Engineer: The target is an HPF/RaiA family ribosome-associated protein from Chromatiaceae.

Target sequence: MSVRISGDMLALDRKIKKRINQLAAALEARFPNQPLEIQARISEEFDQLHGHRVRCELLTVAQERQQVIVREARKQAEEAIDAAFAGLKTKLRRLRTRDLGKQLKQTMLHATGT

Starting antibody Fv, numbered sequentially along each chain: VH: EVQLEQSGAELMKPGASVKISCKATGYDFTRSLFEWIKQRPGHSLEWIGEISLYSNSIYYNEKVKGKVTFTADASSNTAYMQLSSLTSEDSAVYYCARIYGSSVYWGQGTTLTVSS VL: DIELTQSPATLSVTPGDSVSLSCRASQSVSNQLHWYQQKSHESPRLLIKYASTLMSGIPSRFSGSGSGTDFTLSINSVETEDFGVYFCQQLNSDSSTFGGGTKLDIK

This is the structural model for those sequences.
């Protein structure tokens, strides 16, 4: 598991880097048979409706070369980061369920096509 | 205009303590990360540590624990670094750098000379 | 501690030349490597963050590449304002260190 952290100067904050690394490690533990290379981009933004927010963008490539992107923005950096990793976990679970369904179909076809 | 002003040069005796200040201008002092960096003559840059008003955290280089203390005062928009038990090895230029938004602002440096 | 070895120590060039400055880490630092420029009698200036991201206001003739242990700062067509010392810095969650620097001199 590796995570590449980039973005605005906020991503130089050591506490923010530690939290991202902790959440990435926890995500790896949930998907032990899937190598994850996560890119995390942290930036500040101003939204005319919501004012100042922190944006956390997570990108990874899942099995079958599918690109998975999650974007979350919150007033607090920790909230944006936590929400983004929760969203990524949900998307990866959904893709794993789809892959298991495909594997079961191929196994059934081989058994019946004998 | 100057965004970050450090306190002036210091001449100190071994064993003393000194407090170097780093005053920021503008708004949003509490959305800042401050880096402290040492540069001895003829040497490279040395990271001392950081204080983040953004995440409310302080980290020191392991090599300077017990020698260095970071503080900040939001009412005066000033970050501080205190060095204790000074030796000649502490003679250097000390920089602060303020990280705010998408920008990095450097202080002009504070020269510290420690001699008997 | 993670040691950063910069090479060459000094590089003498004529304006218009293109150059590459090397920074090698004693162990992997992922993309957590930054490049600074320090001109004589000035504070350092951040050029490149996260190995390859050019800072706002830095000329596009500067670029960075690499990951893990081997990193390069490239200057395409050196200008007279580019002479000075260049430092790399690694910054992981536990520590930060700087390389010894590369001095870019006029030939």
């Amino acid at each position: 598991m590796s995570v590449r952290i980039s973005g605005d100067m906020l991503a130089l904050d050591r506490k923010i880097k530690k939290r991202i690394n902790q959440l990435a490690a926890a995500l790896e533990a949930r998907f032990p048979n899937q190598p994850l290379e996560i890119q995390a981009r942290i930036s500040e933004e101003f939204d005319q409706l919501h004012g100042h927010r922190v944006r956390c963008e997570l990108l990874t490539v899942a099995q079958e070369r599918q690109q998975v992107i999650v974007r979350e923005a919150r007033k607090q950096a920790e909230e944006a980061i936590d929400a983004a990793f929760a969203g990524l976990k949900t998307k990866l679970r959904r893709l794993r369920t789809r892959d298991l369904g495909k594997q079961l179909k191929q196994t059934m076809l081989h058994a019946t096509g004998t | 205009e100057v965004q970050l002003e450090q306190s002036g040069a210091e001449l100190m005796k071994p064993g003393a303590s000194v407090k170097i200040s780093c005053k920021a201008t503008g708004y949003d002092f509490t959305r800042s990360l401050f880096e402290w960096i040492k540069q001895r003559p003829g040497h490279s840059l040395e990271w001392i540590g950081e204080i983040s008003l953004y995440s409310n955290s302080i980290y020191y280089n392991e090599k300077v624990k017990g020698k260095v203390t970071f503080t900040a005062d939001a009412s005066s928009n000033t970050a501080y670094m205190q060095l204790s038990s000074l030796t000649s090895e502490d003679s250097a230029v000390y920089y602060c750098a303020r990280i705010y938004g998408s920008s990095v602002y450097w202080g002009q440096g504070t020269t510290l000379t420690v001699s008997s | 501690d993670i040691e950063l070895t910069q090479s060459p120590a000094t590089l003498s060039v004529t304006p218009g030349d293109s150059v590459s400055l090397s920074c090698r880490a004693s162990q992997s630092v992922s993309n957590q490597l930054h490049w600074y420029q320090q001109k004589s009698h000035e504070s350092p200036r951040l050029l490149i963050k996260y190995a390859s991201t050019l800072m706002s206001g830095i000329p596009s003739r500067f670029s960075g590449s690499g990951s893990g242990t081997d990193f390069t700062l490239s200057i395409n067509s050196v200008e007279t304002e580019d002479f000075g010392v260049y430092f790399c810095q690694q910054l992981n969650s536990d520590s930060s260190t700087f390389g010894g620097g590369t001095k870019l001199d006029i030939k």

All structures and binding changes here are computed, and none is confirmed by measurement.

Would the binder bind better or worse after light S93T?

Analyst: Neither, it is predicted to be similar. In CDR-L3, the serine makes backbone hydrogen bonds to target R14 and K18. Threonine gives these up but rests against target K17 and K18, while light S95 picks up a bond to R14, which may compensate. The starting design remains our template, the best so far.

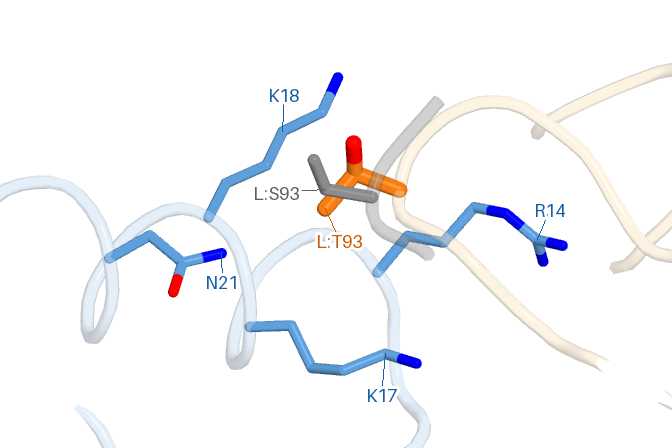
Light S93T near target R14, K17 and K18, with the old side chain gray, the new one orange and target residues blue. These views use one predicted model apiece and draw its polar contacts as dashes; the discussion ignores those that don't recur across predictions.

Engineer: Would light N92G disrupt binding to the target?

Analyst: No, predicted binding looks undisturbed. This CDR-L3 residue bonds to target R14 through its backbone, and glycine does the same, so the side chain seems dispensable. With no gain, the template stays.

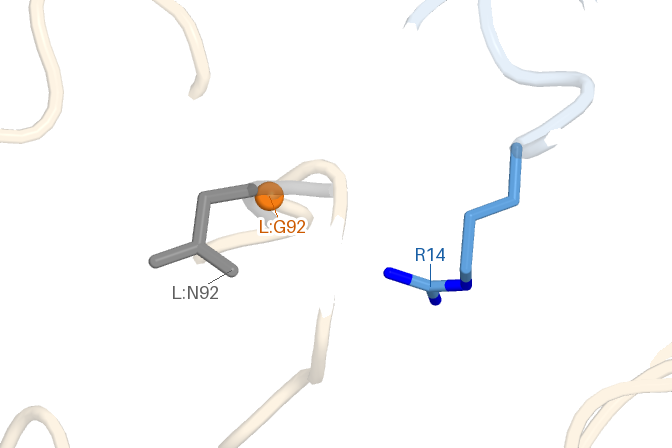
Light N92G beside target R14.

Engineer: Give me a call on heavy L33Y/S55N: keep, cut, or indifferent?

Analyst: Cut; predicted binding worsens. Tyrosine in CDR-H1 lies against target L12 and D13, as leucine does. Asparagine in CDR-H2 keeps serine's hydrogen bond to target D13 but loses the backbone bond to K15. Target R14 also trades two hydrogen bonds for a salt bridge with heavy E50. The larger side chains may shift the fit, though neither can be blamed alone.

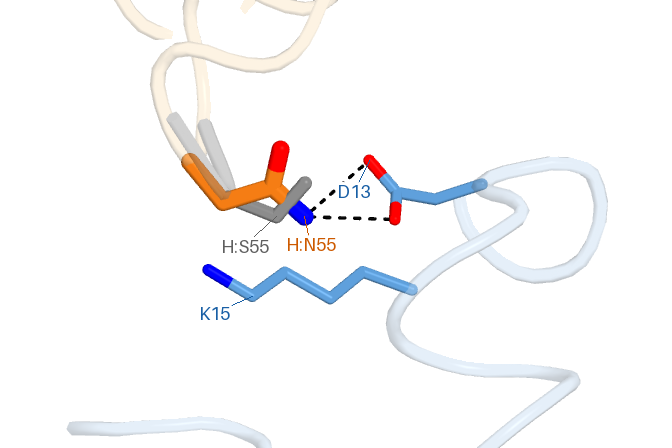
Heavy S55N with target D13 and K15.

Engineer: How does heavy L33P/light L91I fare compared with the template?

Analyst: It is predicted to fare worse. Both leucines, in CDR-H1 and CDR-L3, contact target L12, and neither replacement does. Proline only grazes target M9 and D13, and isoleucine retains just a backbone bond to K17. Uncovering the hydrophobic L12 plausibly costs more than new salt bridges from heavy E35 and E50 to target R14 repay.

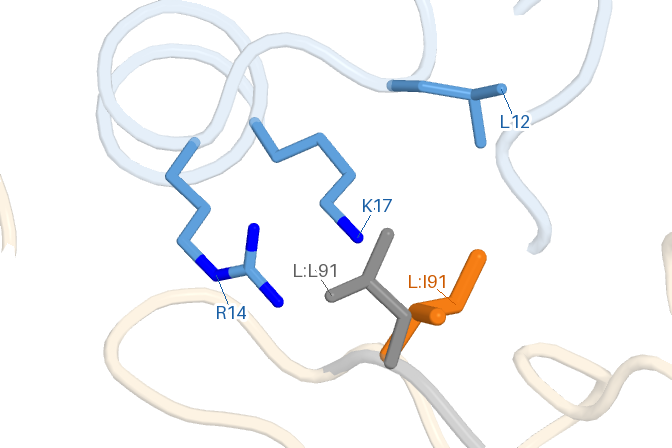
Light L91I with target L12, R14 and K17.

Engineer: Would binding be better or worse after heavy R31F?

Analyst: Far worse, by prediction. This CDR-H1 arginine forms a salt bridge with target E44, and both hydrogen-bonds to and leans on target H52. Phenylalanine still lies against the histidine, but has neither charge nor a hydrogen-bond donor. Bulk alone appears to be a poor replacement for those polar interactions.

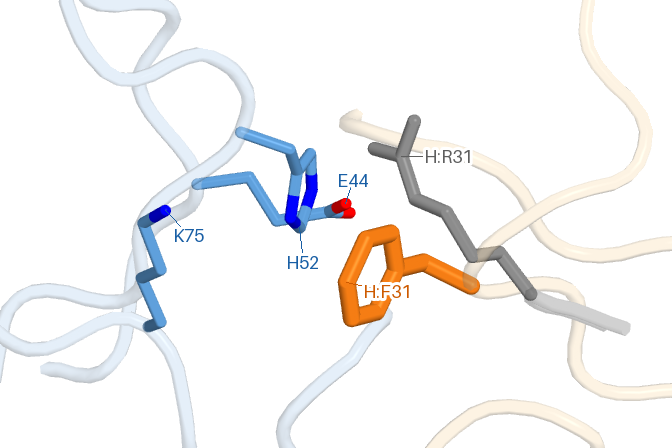
Heavy R31F near target E44, H52 and K75.

Engineer: Would heavy Y59D disrupt binding?

Analyst: Yes, it is predicted to disrupt binding badly. The CDR-H2 tyrosine lies against target R14 and K18. Aspartate gains a salt bridge to R14 but no longer reaches K18, which also loses its salt bridge with light D94 and its bond to light S93. The ring may support these long basic side chains in a way that a short acid cannot, despite its complementary charge.

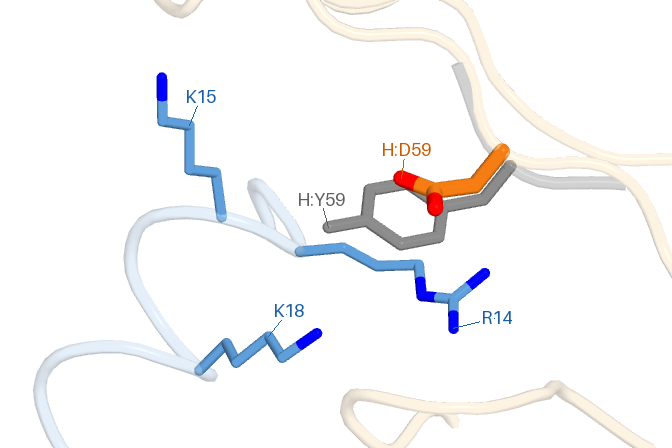
Heavy Y59D with target R14, K15 and K18.

Engineer: Your call on heavy R31N/Y54F: keep, cut, or indifferent?

Analyst: Cut; modelled binding weakens. The short asparagine in CDR-H1 only brushes target E44 and H52, without arginine's salt bridge or hydrogen bond. Phenylalanine in CDR-H2 keeps tyrosine's hydrophobic contacts with target L10, I16 and A77 and adds V54. Given the heavy R31F result, losing arginine is the likelier cause, although this pair doesn't isolate it.

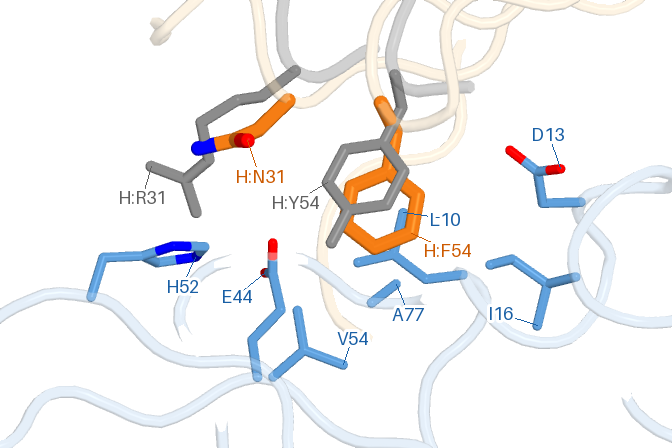
Heavy R31N/Y54F among target L10, I16, E44, H52, V54 and A77.

Engineer: How does heavy S57W fare against the template?

Analyst: It fares worse in the prediction. Serine and tryptophan both touch target K15 from CDR-H2. Around target R14, heavy E50 gains a salt bridge and light L91 a contact, while light S93 loses a hydrogen bond. The large ring may be awkward here, but the contacts don't clearly explain the decline.

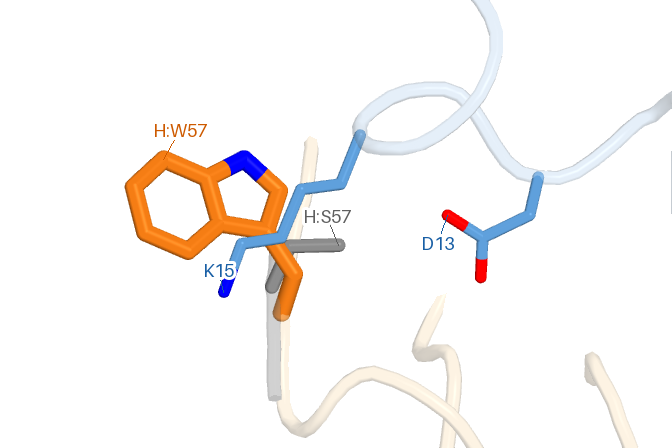
Heavy S57W beside target D13 and K15.

Engineer: Would the binder do better or worse with heavy G101R/light N92G?

Analyst: Neither, binding is expected to be similar. The CDR-H3 glycine skims target D8, M9 and E44. Arginine makes a backbone-to-backbone bond with M9 and touches E44, but forms no salt bridge, which may be why the charge brings no benefit. Light G92 again preserves the backbone bond to target R14. Neither substitution is carried forward.

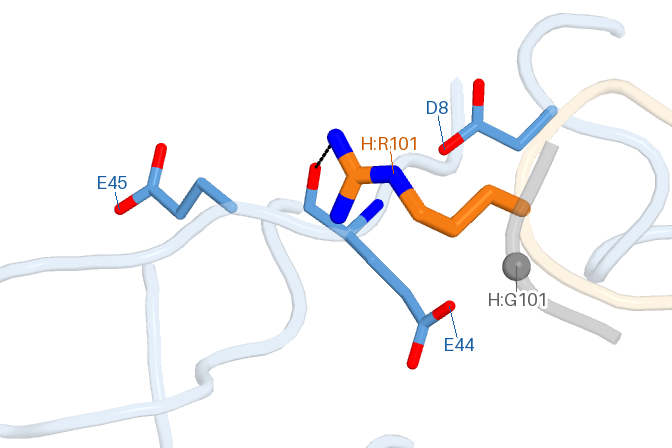
Heavy G101R near target D8, E44 and E45.

Engineer: Would light N31T disrupt binding to the target?

Analyst: Yes, computed binding weakens. The CDR-L1 asparagine sits against target R4 and hydrogen-bonds to the backbone of I5, on a strand. Threonine hardly meets either. It is polar too, but its shorter, branched side chain probably cannot reach where the amide does.

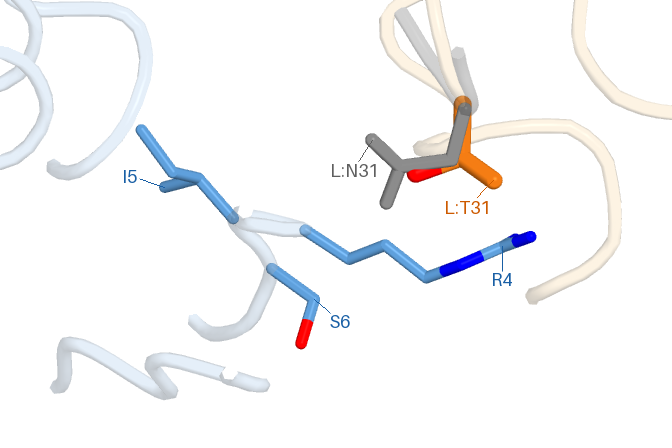
Light N31T alongside target R4, I5 and S6.

Engineer: Keep, cut, or indifferent on heavy I99L/light S93A?

Analyst: Keep; predicted binding improves, and this becomes the template. Leucine in CDR-H3 contacts target M9 and L12 as isoleucine does, perhaps with a more suitable shape. Alanine in CDR-L3 still touches target K18 but drops serine's backbone bonds. Target R14 gains a salt bridge with heavy E50 and a bond from light S95, while light L46 leaves target M9. The two substitutions arrive together, so neither gets sole credit.

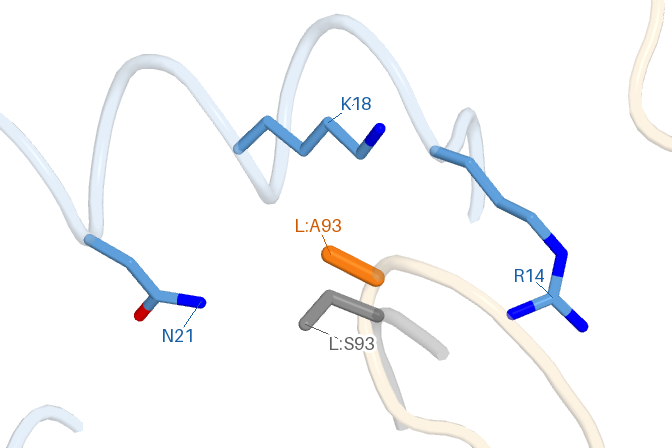
Light S93A with target R14, K18 and N21.

Engineer: How does heavy R31A fare compared with this new template?

Analyst: It is predicted to fare worse. Alanine has no lasting contact with the target, so arginine's links to target E44 and H52 vanish. A new backbone bond from heavy G101 to E44 apparently cannot replace them. Aromatic, polar and small replacements now all point to a need for arginine's reach and charge.

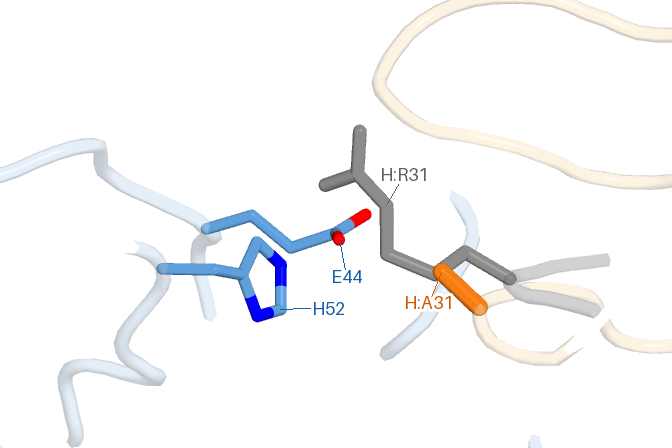
Heavy R31A near target E44 and H52.

Engineer: Would binding be better or worse after heavy S52G/Y59L?

Analyst: Neither, the prediction is about level, so the template stays. In CDR-H2, glycine loses serine's hydrogen bond to target D13, and leucine holds on to target R14 but not K18. Heavy Y54 gains bonds to target Q76 and the A77 backbone, possibly offsetting this. Leucine seems better tolerated than aspartate at heavy 59, perhaps because it offers a nonpolar surface and the light D94 salt bridge survives.

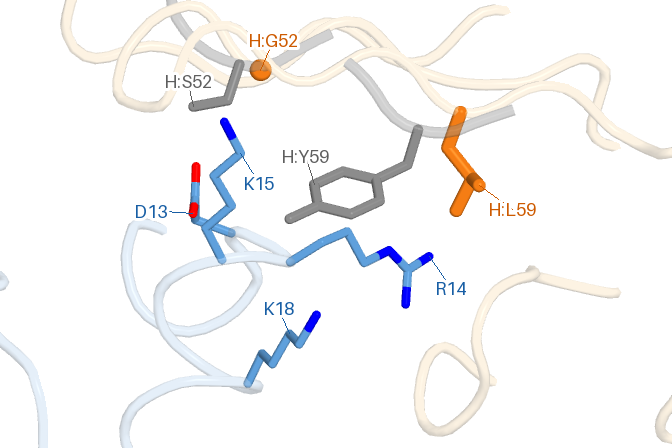
Heavy S52G/Y59L with target D13, R14, K15 and K18.

Engineer: Would heavy G101A/light A93S disrupt binding?

Analyst: No, modelled binding looks undisturbed, and the template is unchanged. Alanine in CDR-H3 keeps glycine's backbone bond with target M9. The restored CDR-L3 serine regains its bond to target R14, which loses the heavy E50 salt bridge and the light N92 bond. This hints that light A93 is not essential to the earlier gain, though the second substitution clouds the comparison.

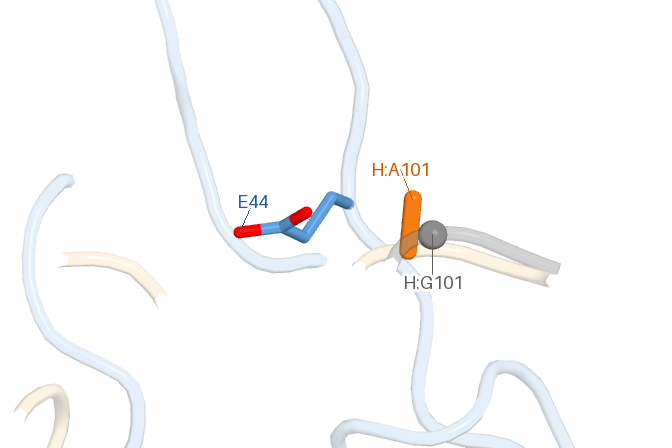
Heavy G101A near target E44.

Engineer: Give me a call on light L91S: keep, cut, or indifferent?

Analyst: Keep; predicted binding improves, and the serine joins the template. In the preceding template, this CDR-L3 leucine only grazes target R14 and K17, whereas serine makes a backbone hydrogen bond to K17. Light D94 bonds to target R14 in place of light N92, and heavy Y54 gains contact with target I16 and a bond to the A77 backbone, although light K49 and M55 leave target M9. Removing underused bulk may let the loops settle against the target's helix.

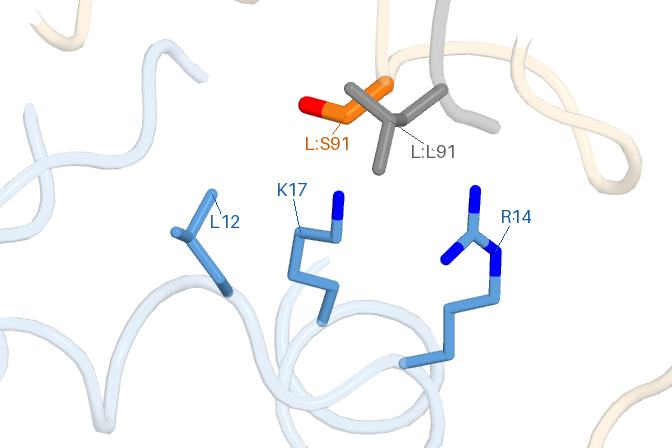
Light L91S with target L12, R14 and K17.

Engineer: Briefly, how does heavy Y100R fare against that template?

Analyst: About equally in the prediction, so it isn't adopted. The CDR-H3 tyrosine scarcely reaches target M9, and arginine merely skims M9 and E44 without a salt bridge. Heavy Y54 swaps target I16 and A77 for E44, apparently an even trade. Heavy 100 looks peripheral with either side chain.

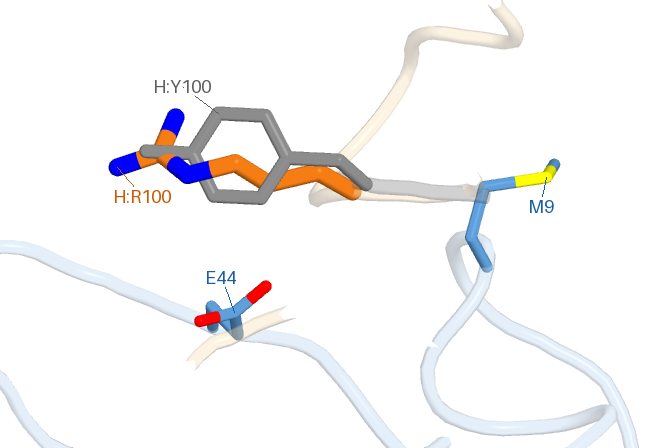
Heavy Y100R near target M9 and E44.

Engineer: Would the binder bind better or worse after heavy S55D/S102G?

Analyst: Worse, according to the prediction. The CDR-H2 serine hydrogen-bonds to target D13 and, through its backbone, to K15. Aspartate loses both bonds and puts a negative charge beside D13. Heavy E50 also loses a hydrogen bond and packing with target R14. Heavy 102, in CDR-H3, makes only glancing contact either way, so the aspartate is the likelier cause, though it isn't tested alone.

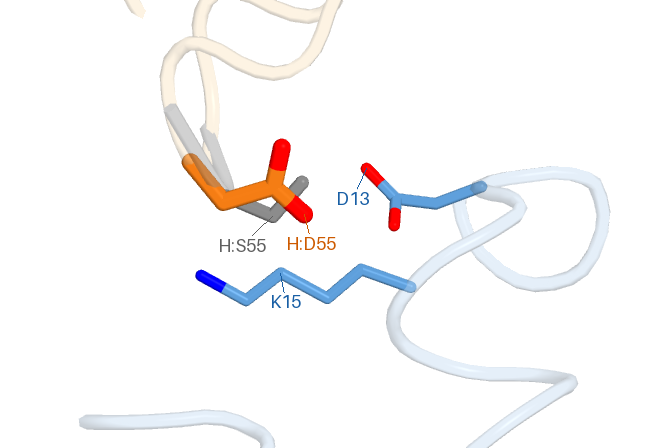
Heavy S55D beside target D13 and K15.

Engineer: Which design comes out best overall?

Analyst: The one carrying heavy I99L and light L91S/S93A. It is predicted to bind far better than the starting design, and its interface is modelled with confidence.

Its sequence: VH: EVQLEQSGAELMKPGASVKISCKATGYDFTRSLFEWIKQRPGHSLEWIGEISLYSNSIYYNEKVKGKVTFTADASSNTAYMQLSSLTSEDSAVYYCARLYGSSVYWGQGTTLTVSS VL: DIELTQSPATLSVTPGDSVSLSCRASQSVSNQLHWYQQKSHESPRLLIKYASTLMSGIPSRFSGSGSGTDFTLSINSVETEDFGVYFCQQSNADSSTFGGGTKLDIK

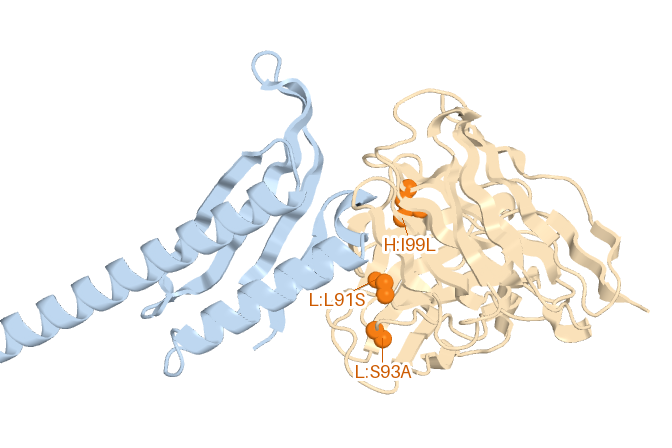
The final complex, with the target pale blue, the binder pale orange and the side chains of heavy I99L and light L91S/S93A as orange spheres.

Engineer: So what does this target want from a binder?

Analyst: The predictions favor hydrophobic cover for target M9 and L12, supplied by heavy L33, L99 and V104 and light Y50, plus an aromatic ring at heavy 54 against target L10, I16 and A77. Around these they favor well-placed polar groups: arginine at heavy 31 for target E44 and H52, asparagine at light 31 for the target I5 backbone, and a small neutral donor, serine, at heavy 55 for target D13.

Along the target's basic stretch of R14, K17 and K18, they favor a nonpolar surface at heavy 59 and a small serine at light 91, with heavy E50 and light D94 providing salt bridges. Light 92 and 93 and heavy 100 and 101 tolerate the replacements tried.

They argue against removing heavy R31, shortening light N31, or putting aspartate at heavy 59 or tryptophan at heavy 57. Paired substitutions also cast doubt on replacing heavy L33 or S55. Adding a charge merely because an opposite one lies nearby brings no predicted gain in these variants.